Target, a cytochrome c from Flavobacteriales: MKLGIALFCCYIIFQFSWLSQNKPLKESIADGALIYNEFCVQCHLGKGEGVSGINPPLANSDYLFEDIDRSIRNVKYGLSGPIIVNDEEYNAVMLNNGLDDEEIADVMNYILNSWGNKTDDIVTKERVAGISE
Starting binder, a 92-residue minibinder: SSKRKRKRRDFLLGNLAELAERGDPRYLYMFVYTFLSLLEVMRENPDAPFSPEEQAAMETFARYLAANPEEARRLIREALAELEEGRRAARQ

Predicted complex (target, then binder):
């Protein structure tokens, strides 16, 4: 009884800890929408369309879906220098925004699942934390 | 939320400075959009003083508006429409 009760309690504590670490995707997307409106929309606009020749689109972006971790790194650390998105060159500066790992995960999940974008990939705060410059 | 509002304020200031430094008229729409977003944040935090960078960006924007009143009105209307659209999308 004492050992069985201890193992059951550890199992319950572990399950509770696991659940508390991983926000549901729908909640992540909803939180990401708020973050997008606060930090991203001024450049990438309300439908992720960007501005041709100035700020790349996020909606239907070949650059984004080619390497999602690259895009996480760009949000986390900023981006400068030329890139090609949907066969168009962009050379703007995207500044470091100061968002934490969870906020970056949330905004990435919003972007990846909005404006016709779809993915089976889920961005977690642990995945963002593991991305270095 | 106070921490995130401060992050947003700092980020918008950095963007305004970068856009002003470029001086390219193709960035003017983004400059107007960013400036209006910053005014919204500042209205929510009226006690914050203007930094030299904020003041320089505001002066550059004011000079443009004074020189280009019809273009300024059009850009402000377009930027406000995009901000409202973004707010609606974020609530759904």
């Amino acid at each position: 009884m004492k050992l069985g009760i201890a193992l059951f309690c550890c199992y319950i504590i572990f399950q509770f800890s696991w659940l508390s670490q991983n926000k549901p995707l729908k909640e992540s997307i909803a939180d990401g929408a708020l973050i997008y409106n606060e930090f991203c929309v001024q450049c990438h606009l309300g439908k992720g369309e960007g501005v041709s020749g100035i700020n790349p689109p996020l909606a239907n972006s070949d650059y984004l879906f080619e390497d999602i971790d690259r895009s996480i790194r760009n949000v986390k650390y900023g981006l400068s220098g030329p890139i090609i998105v949907n066969d168009e060159e962009y050379n703007a500066v995207m500044l470091n925004n100061g968002l934490d790992d969870e906020e970056i995960a949330d905004v990435m999940n919003y972007i990846l699942n909005s404006w016709g974008n779809k993915t089976d990939d889920i961005v977690t705060k642990e995945r963002v934390a593991g991305i270095s410059e | 939320s106070s921490k995130r509002k401060r992050k947003r304020r700092d980020f918008l200031l950095g963007n305004l400075a970068e856009l002003a430094e470029r001086g390219d008229p193709r960035y003017l729409y983004m400059f107007v959009y960013t400036f209006l977003s910053l005014l919204e944040v500042m209205r929510e935090n009226p006690d914050a003083p203007f930094s030299p960078e904020e003041q320089a960006a505001m002066e550059t924007f004011a000079r443009y508006l004074a020189a280009n009143p019809e273009e300024a009105r059009r850009l402000i209307r377009e930027a406000l429409a995009e901000l409202e659209e973004g707010r609606r999308a974020a609530r759904q």

Cytochromes c are haem proteins that carry electrons. The site on this one combined a helix running through Ala33, Leu34, Ile35, Asn37, Glu38, Phe39, Val41, Gln42 and Cys43 with loops around Leu45 to Gly46, Gly53 to Asn55 and Asn91 to Asp100, plus Glu103 on a further helix. It offered greasy surface (Phe39, Ile54, Leu95) beside acidic side chains (Glu38, Glu103).

The starting binder met it mostly with its first helix. Arg4 and Lys7 formed salt bridges with the target's acids, Arg8 hydrogen-bonded to the backbone of Glu38, and Phe11 lay against Phe39, Leu95, Asn96 and Asn97. Further along, Glu18 touched Val93. Arg26 and Tyr27, in the following loop, both rested on Ile54. On the second helix, Tyr29, Met30 and Tyr33 covered Leu45, Cys43 and the Val41–Gln42 stretch, while Ala90 on the last helix reached Ala33 and Leu34. Structures and outcomes alike were computed; no binding was ever measured. Each round changed the best design so far, called the reference here.

The opening round made two changes, Phe11 to Arg and Glu85 to Gln. The pair was predicted to be severely damaging, and the reference stayed as it was. Phe11 had sat among the target's Phe39, Leu95, Asn96 and Asn97, whereas Glu85 had only grazed Lys47. With both changed, the model found no reliable way to dock the binder. A likely reason is that a charged side chain was a poor substitute for an aromatic one beside Phe39 and Leu95, though the round did not separate the two changes.

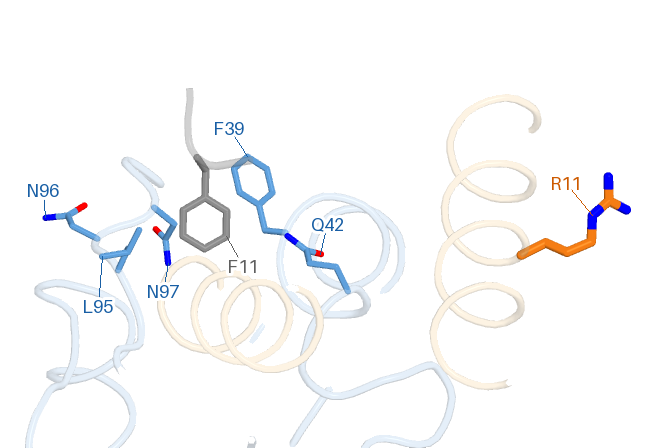
Binder change Phe11 to Arg laid onto the earlier design's pose, with the old side chain gray, the new one orange, and the target's Phe39, Gln42, Leu95, Asn96 and Asn97 blue. Throughout, dashed lines are the polar contacts of just the one model drawn; the text counts only contacts that most of the models share.

Next came a single change, Arg26 to Ile, in the binder's loop after the first helix. Computed binding went down sharply, so Arg26 was kept. The arginine had lain on the target's Ile54, and with isoleucine no dependable pose remained. Two greasy side chains might have been expected to suit each other, so the listed contact does not explain the loss.

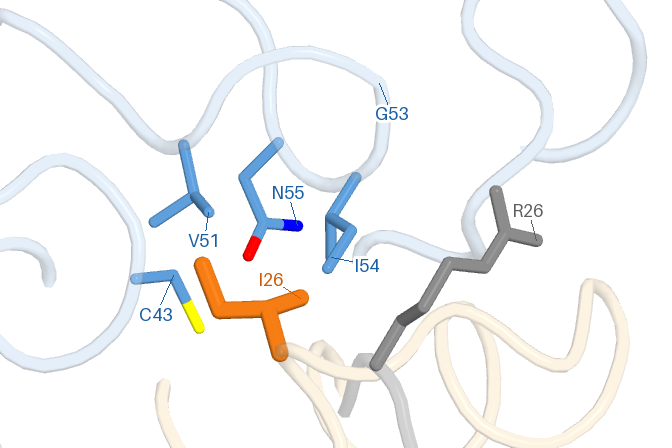
Binder change Arg26 to Ile laid onto the earlier design's pose, near the target's Cys43, Val51, Gly53, Ile54 and Asn55.

Another round combined Phe11 to Leu, Leu12 to Tyr and Ala90 to Ile. The trio scored far below the reference in the predictions and was dropped. Leu12 had made only slight contact with the target's Gln42, and Ala90 had touched Ala33 and Leu34; none of the three new side chains was placed with confidence. Leucine is greasy but smaller than phenylalanine and not aromatic, which may have cost contact with Phe39, but the blame cannot be assigned to one change.

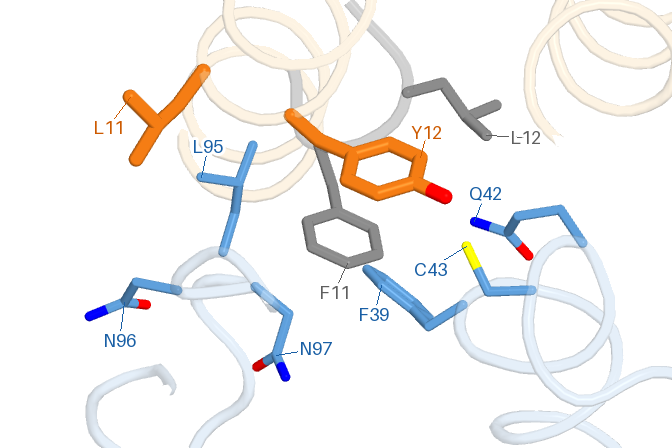
Binder changes Phe11 to Leu and Leu12 to Tyr laid onto the earlier design's pose, with the target's Phe39, Gln42, Cys43, Leu95, Asn96 and Asn97.

Three changes on the first helix followed: Arg4 to Tyr, Lys7 to Asn and Phe11 to Val. Together they were computed to be highly unfavorable, and none was carried forward. Arg4 had bridged the target's Glu38 and Glu103 while touching Ile35 and Phe39; Lys7 had bridged Glu103 and hydrogen-bonded to the backbone of Gly98. The round removed two positive charges facing acids and shrank the aromatic side chain at 11, and the predicted complex lost its definition. The loss of charge pairing probably contributed, in a share that cannot be told.

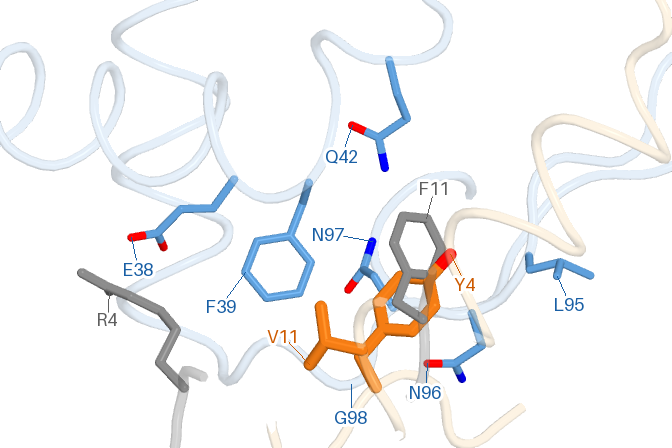
Binder changes Arg4 to Tyr and Phe11 to Val laid onto the earlier design's pose, with the target's Glu38, Phe39, Gln42, Leu95, Asn96, Asn97 and Gly98.

Arg4 to Tyr returned in the next round, this time with Lys7 to His and Leu12 to His, and Phe11 left alone. This set was predicted to be damaging, plainly though less drastically than the earlier ones, and the reference held. Again the salt bridges from positions 4 and 7 to the target's acids were given up, and again no trustworthy pose emerged. Tyrosine is uncharged and histidine is at best weakly positive near neutral pH, so weaker pairing with Glu38 and Glu103 is a reasonable inference.

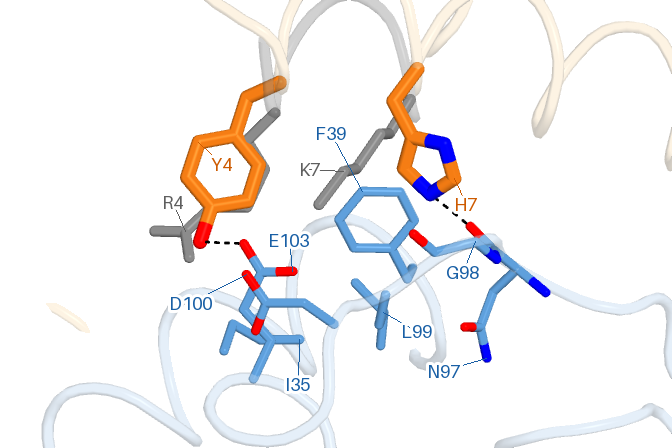
Binder changes Arg4 to Tyr and Lys7 to His, near the target's Ile35, Phe39, Asn97, Gly98, Leu99, Asp100 and Glu103.

Then Lys3 to Arg was paired with Met30 to Thr. The pair scored far above the reference in the predictions, and both changes were carried forward. Residue 3 had no lasting contact with the target before or after. At 30, on the second helix, threonine still touched Cys43 and added a hydrogen bond to the target's Asn55, something methionine's side chain is poorly suited to do. Elsewhere, Arg22 gained a hydrogen bond to the backbone of Asn91, and Ser37 one to Gln42. The polar match at Asn55 may explain part of the gain, but the changes were not tested apart.

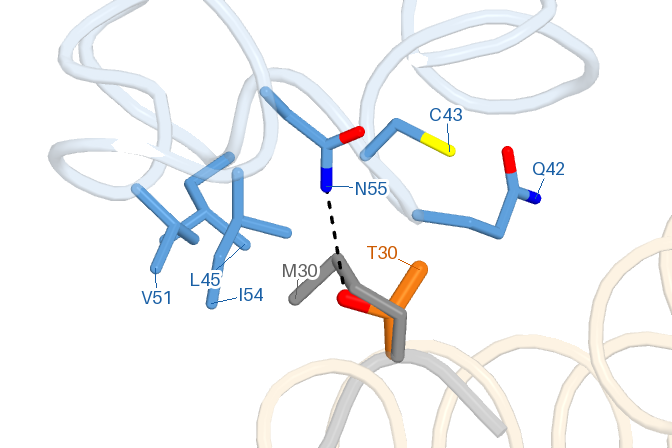
Binder change Met30 to Thr, near the target's Gln42, Cys43, Leu45, Val51, Ile54 and Asn55.

Arg26 was revisited alone, as Arg26 to Leu. Computed binding fell by a wide margin, and arginine stayed. Leucine only brushed the target's Ile54, where arginine had rested on it more fully. The shorter side chain may simply have reached less far, though one thinner contact seems too little to account for so large a drop.

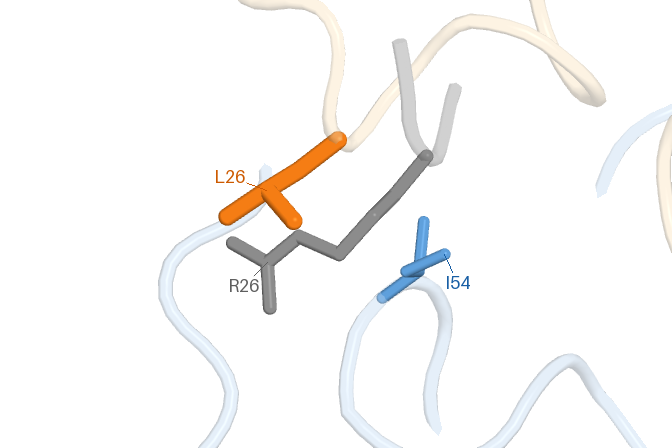
Binder change Arg26 to Leu, beside the target's Ile54.

Four changes came together in the following round: Arg4 to Lys, Lys7 to Glu, Gly14 to Ser and Arg26 to Lys. They were predicted to be heavily damaging and were discarded. Two of them kept a positive charge, and Gly14 had barely met the target's Leu95. Lys7 to Glu, by contrast, put a negative charge where lysine had paired with Glu103. Repulsion there is the plainest suspect for the lost pose, but it was not isolated.

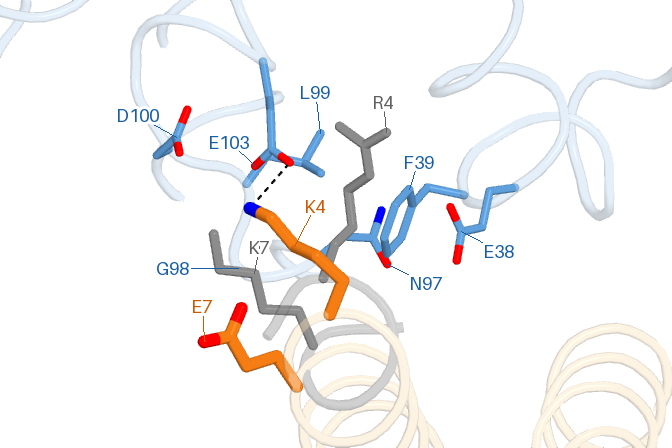
Binder changes Arg4 to Lys and Lys7 to Glu, with the target's Glu38, Phe39, Asn97, Gly98, Leu99, Asp100 and Glu103.

The first helix was changed again with Lys7 to Leu, Leu12 to Phe and Glu18 to Met. The result scored far below the reference by prediction, which therefore stood. Here the pose survived, making the comparison more informative. Leu7 still touched the target's Phe39 and Gly98 but had lost the salt bridge to Glu103 and the hydrogen bond to Gly98; Phe12 stayed against Gln42, and Met18 against Val93. Arg3 and Arg8 picked up new salt bridges to the target's acids, while Ser37 let go of Gln42. Greasy contact at 7 apparently did not make up for the missing charge, if that change was the main cause.

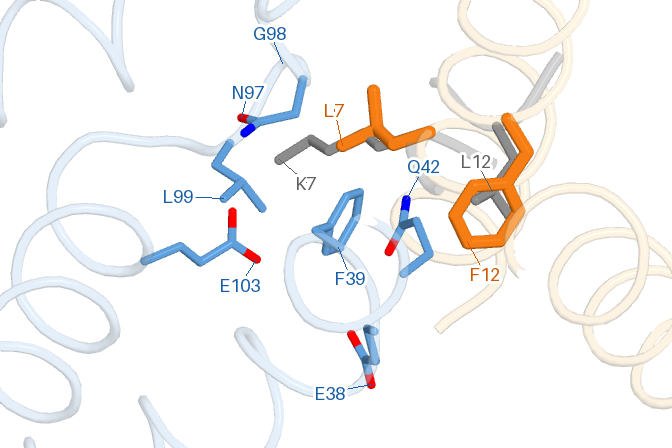
Binder changes Lys7 to Leu and Leu12 to Phe, near the target's Glu38, Phe39, Gln42, Asn97, Gly98, Leu99 and Glu103.

Leu12 to Ile and Glu18 to Asn were tried as a pair. Their computed effect was strongly unfavorable, and both original residues remained. Leu12 had been lying on the target's Gln42 and Glu18 on Val93; neither replacement had a reliable position. Both changes look mild on paper, and the contacts do not show why they cost so much.

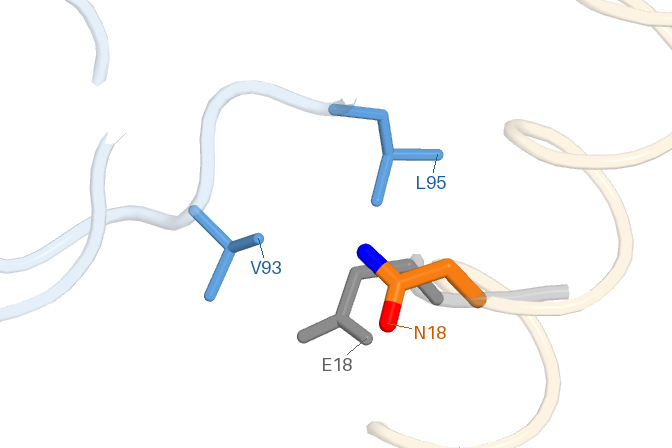
Binder change Glu18 to Asn, near the target's Val93 and Leu95.

A lone change on the second helix, Thr34 to Val, was next. It was predicted to be advantageous, and Val34 joined the reference. Threonine had scarcely met the target's Gln42, whereas valine, similar in size but without the hydroxyl, lay properly against it. That came despite the loss of Arg22's hydrogen bond to the backbone of Asn91. The fuller contact is the likeliest source of the gain.

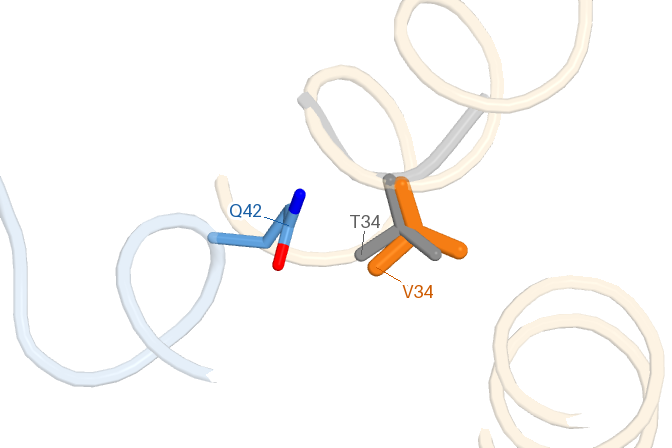
Binder change Thr34 to Val, beside the target's Gln42.

Lys7 to Glu came back, now with Arg8 to Trp and Tyr33 to Leu. Computed binding dropped steeply, and all three were rejected. In this reference Lys7 bridged both Asp100 and Glu103 of the target, Arg8 hydrogen-bonded to the backbone of Glu38, and Tyr33 covered Val41, Gln42 and Leu45. The changes reversed one charge, removed another and took away an aromatic ring, and no convincing pose was left. Poorer charge matching with the acidic patch is a fair inference, with the shares unknown.

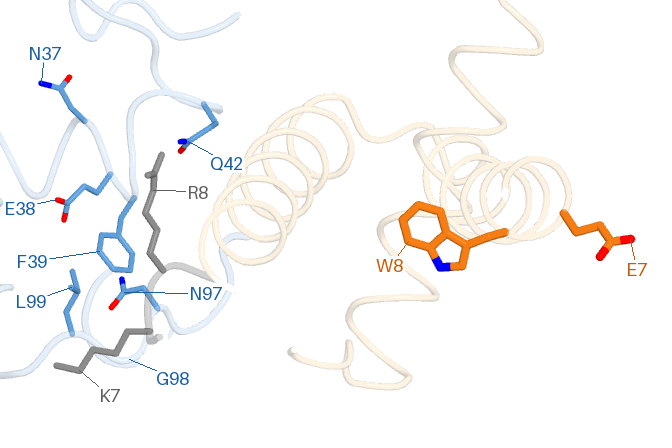
Binder changes Lys7 to Glu and Arg8 to Trp laid onto the earlier design's pose, with the target's Asn37, Glu38, Phe39, Gln42, Asn97, Gly98 and Leu99.

Another round joined Lys7 to Phe with Arg26 to Met. The two were predicted to be very damaging, and neither was kept. Each swapped a positive side chain for a greasy one, and the binder was no longer placed with confidence. Phenylalanine could not pair with the target's Asp100 and Glu103, which may be part of the reason.

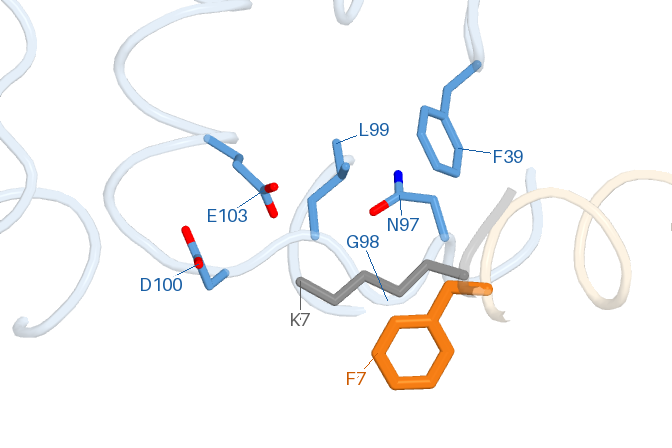
Binder change Lys7 to Phe, near the target's Phe39, Asn97, Gly98, Leu99, Asp100 and Glu103.

Four changes were then made at once: Asn15 to Gln, Tyr27 to Phe, Ala48 to Glu and Ala89 to Arg. As a set they were computed to be favorable, and all four entered the reference. Gln15, longer than asparagine, rested on the target's Leu95 and hydrogen-bonded to the backbone of Val93 and Leu95. Phe27 kept Ile54 and added Ala92, Arg89 reached Asn37 and Gly46, and Arg22 regained its bond to Asn91. Residue 48 had no steady contact. The extra reach at 15 and 89 plausibly helped, but the gain belongs to the group.

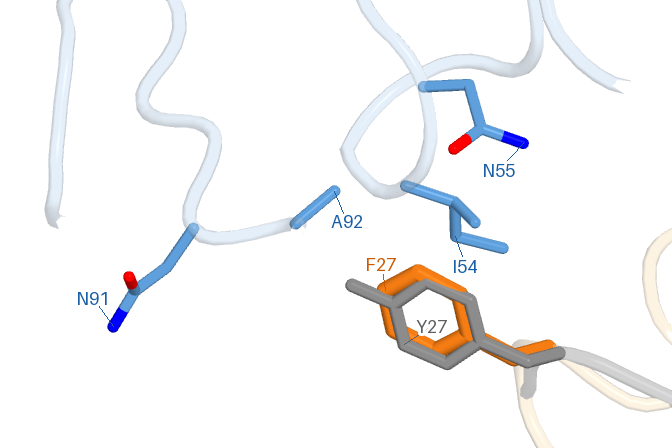
Binder change Tyr27 to Phe, near the target's Ile54, Asn55, Asn91 and Ala92.

The round after that held Phe27 to Gln, Tyr64 to Phe and Ala90 to Leu. It scored above the reference in the predictions, and its three changes were carried forward. Gln27 still lay on the target's Ile54 but gave up Ala92. Residue 64 did not touch the target. Leu90 rested on Ala33, Leu34 and Asn37, where alanine had hardly met the last two. A larger greasy side chain near Ala33 and Leu34 is the most visible benefit, though it was not tested alone.

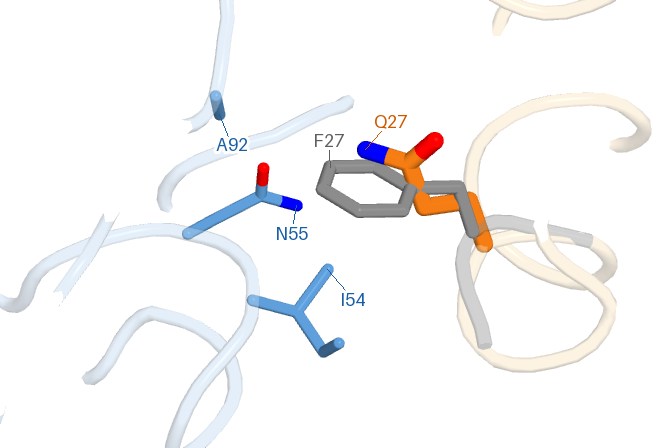
Binder change Phe27 to Gln, near the target's Ile54, Asn55 and Ala92.

Gly86 to Gln, on the last helix, was tested by itself. It was predicted to be tolerated, with computed binding essentially unchanged, so glycine stayed. Glycine had only skimmed the target's Asn37, and glutamine lay on Val41 instead. A polar side chain against greasy valine may have offered little to gain.

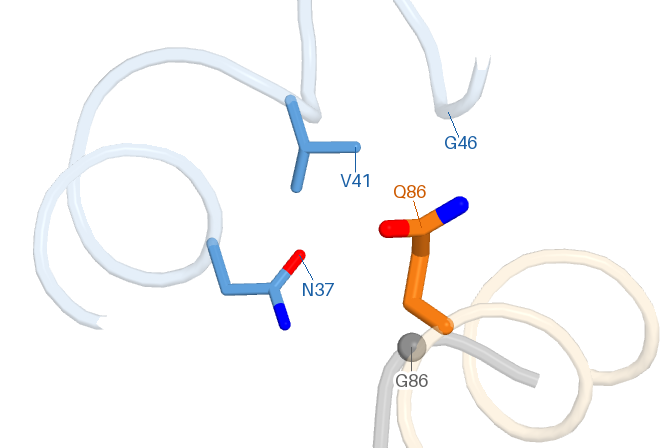
Binder change Gly86 to Gln, near the target's Asn37, Val41 and Gly46.

Arg8 to Lys, Phe11 to Arg, Arg26 to Lys and Arg89 to Tyr made up another round. The combination was computed to be extremely unfavorable, and the reference was unchanged. Arg8 and Arg26 kept their charge in shorter form, Arg89 lost its charge, and Phe11 once more gave way to arginine beside the target's Phe39 and Leu95. No dependable pose survived. Charge in that greasy spot again looks the likeliest fault, without proof that it acted alone.

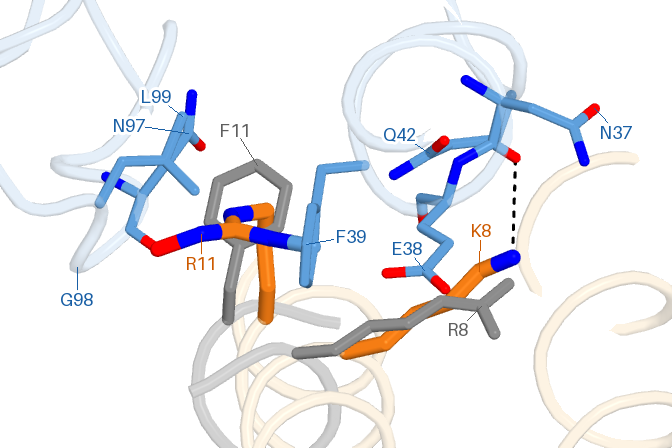
Binder changes Phe11 to Arg and Arg8 to Lys, with the target's Asn37, Glu38, Phe39, Gln42, Asn97, Gly98 and Leu99.

The best design overall was therefore the one that emerged from the round with Gln27, Phe64 and Leu90, predicted to bind far better than the start: SSRRKRKRRDFLLGQLAELAERGDPRQLYTFVYVFLSLLEVMRENPDEPFSPEEQAAMETFARFLAANPEEARRLIREALAELEEGRRRLRQ

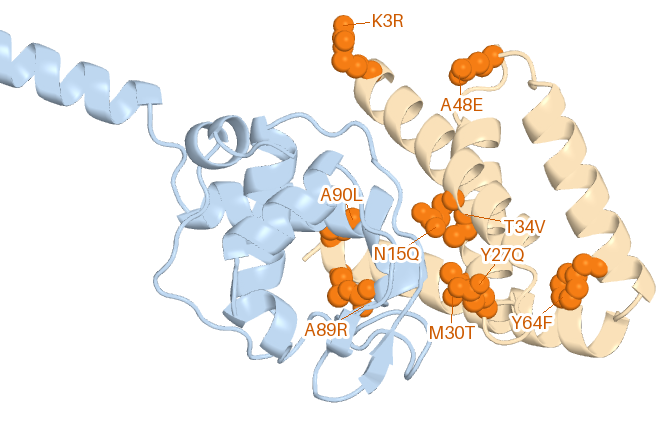
The whole final complex, with the target pale blue, the binder pale orange, and the side chains that differ from the start shown as orange spheres.

For this target, the predictions favor a first helix that presents positive charge to Glu38, Asp100 and Glu103 and an aromatic ring to Phe39 and Leu95. Arg4, Lys7 and Arg8 filled the first role, and Phe11 the second. Every replacement tried at these four positions came in a losing group, so the case for keeping them is consistent but not isolated. At 7, neutral, greasy and acidic side chains all failed in company. Leu12 and Glu18 also appeared only in losing groups when changed and are best left alone.

Arg26 has firmer support, since isoleucine and leucine each failed there on their own, although its contact with Ile54 does not say why. Its neighbor at 27 was more forgiving: phenylalanine and then glutamine both arrived in winning groups. On the second helix, the predictions favor valine at 34, shown alone, for contact with Gln42, and threonine at 30, where a small polar side chain can meet Asn55. Tyr33 is worth keeping, with less certainty. At the edges, Gln15, Arg89 and Leu90 added contacts within winning groups; isoleucine at 90 and tyrosine at 89 were seen only in losing ones.

What to avoid, on these predictions, is acid at 7, charge or a smaller greasy side chain at 11, and greasy replacements for Arg26.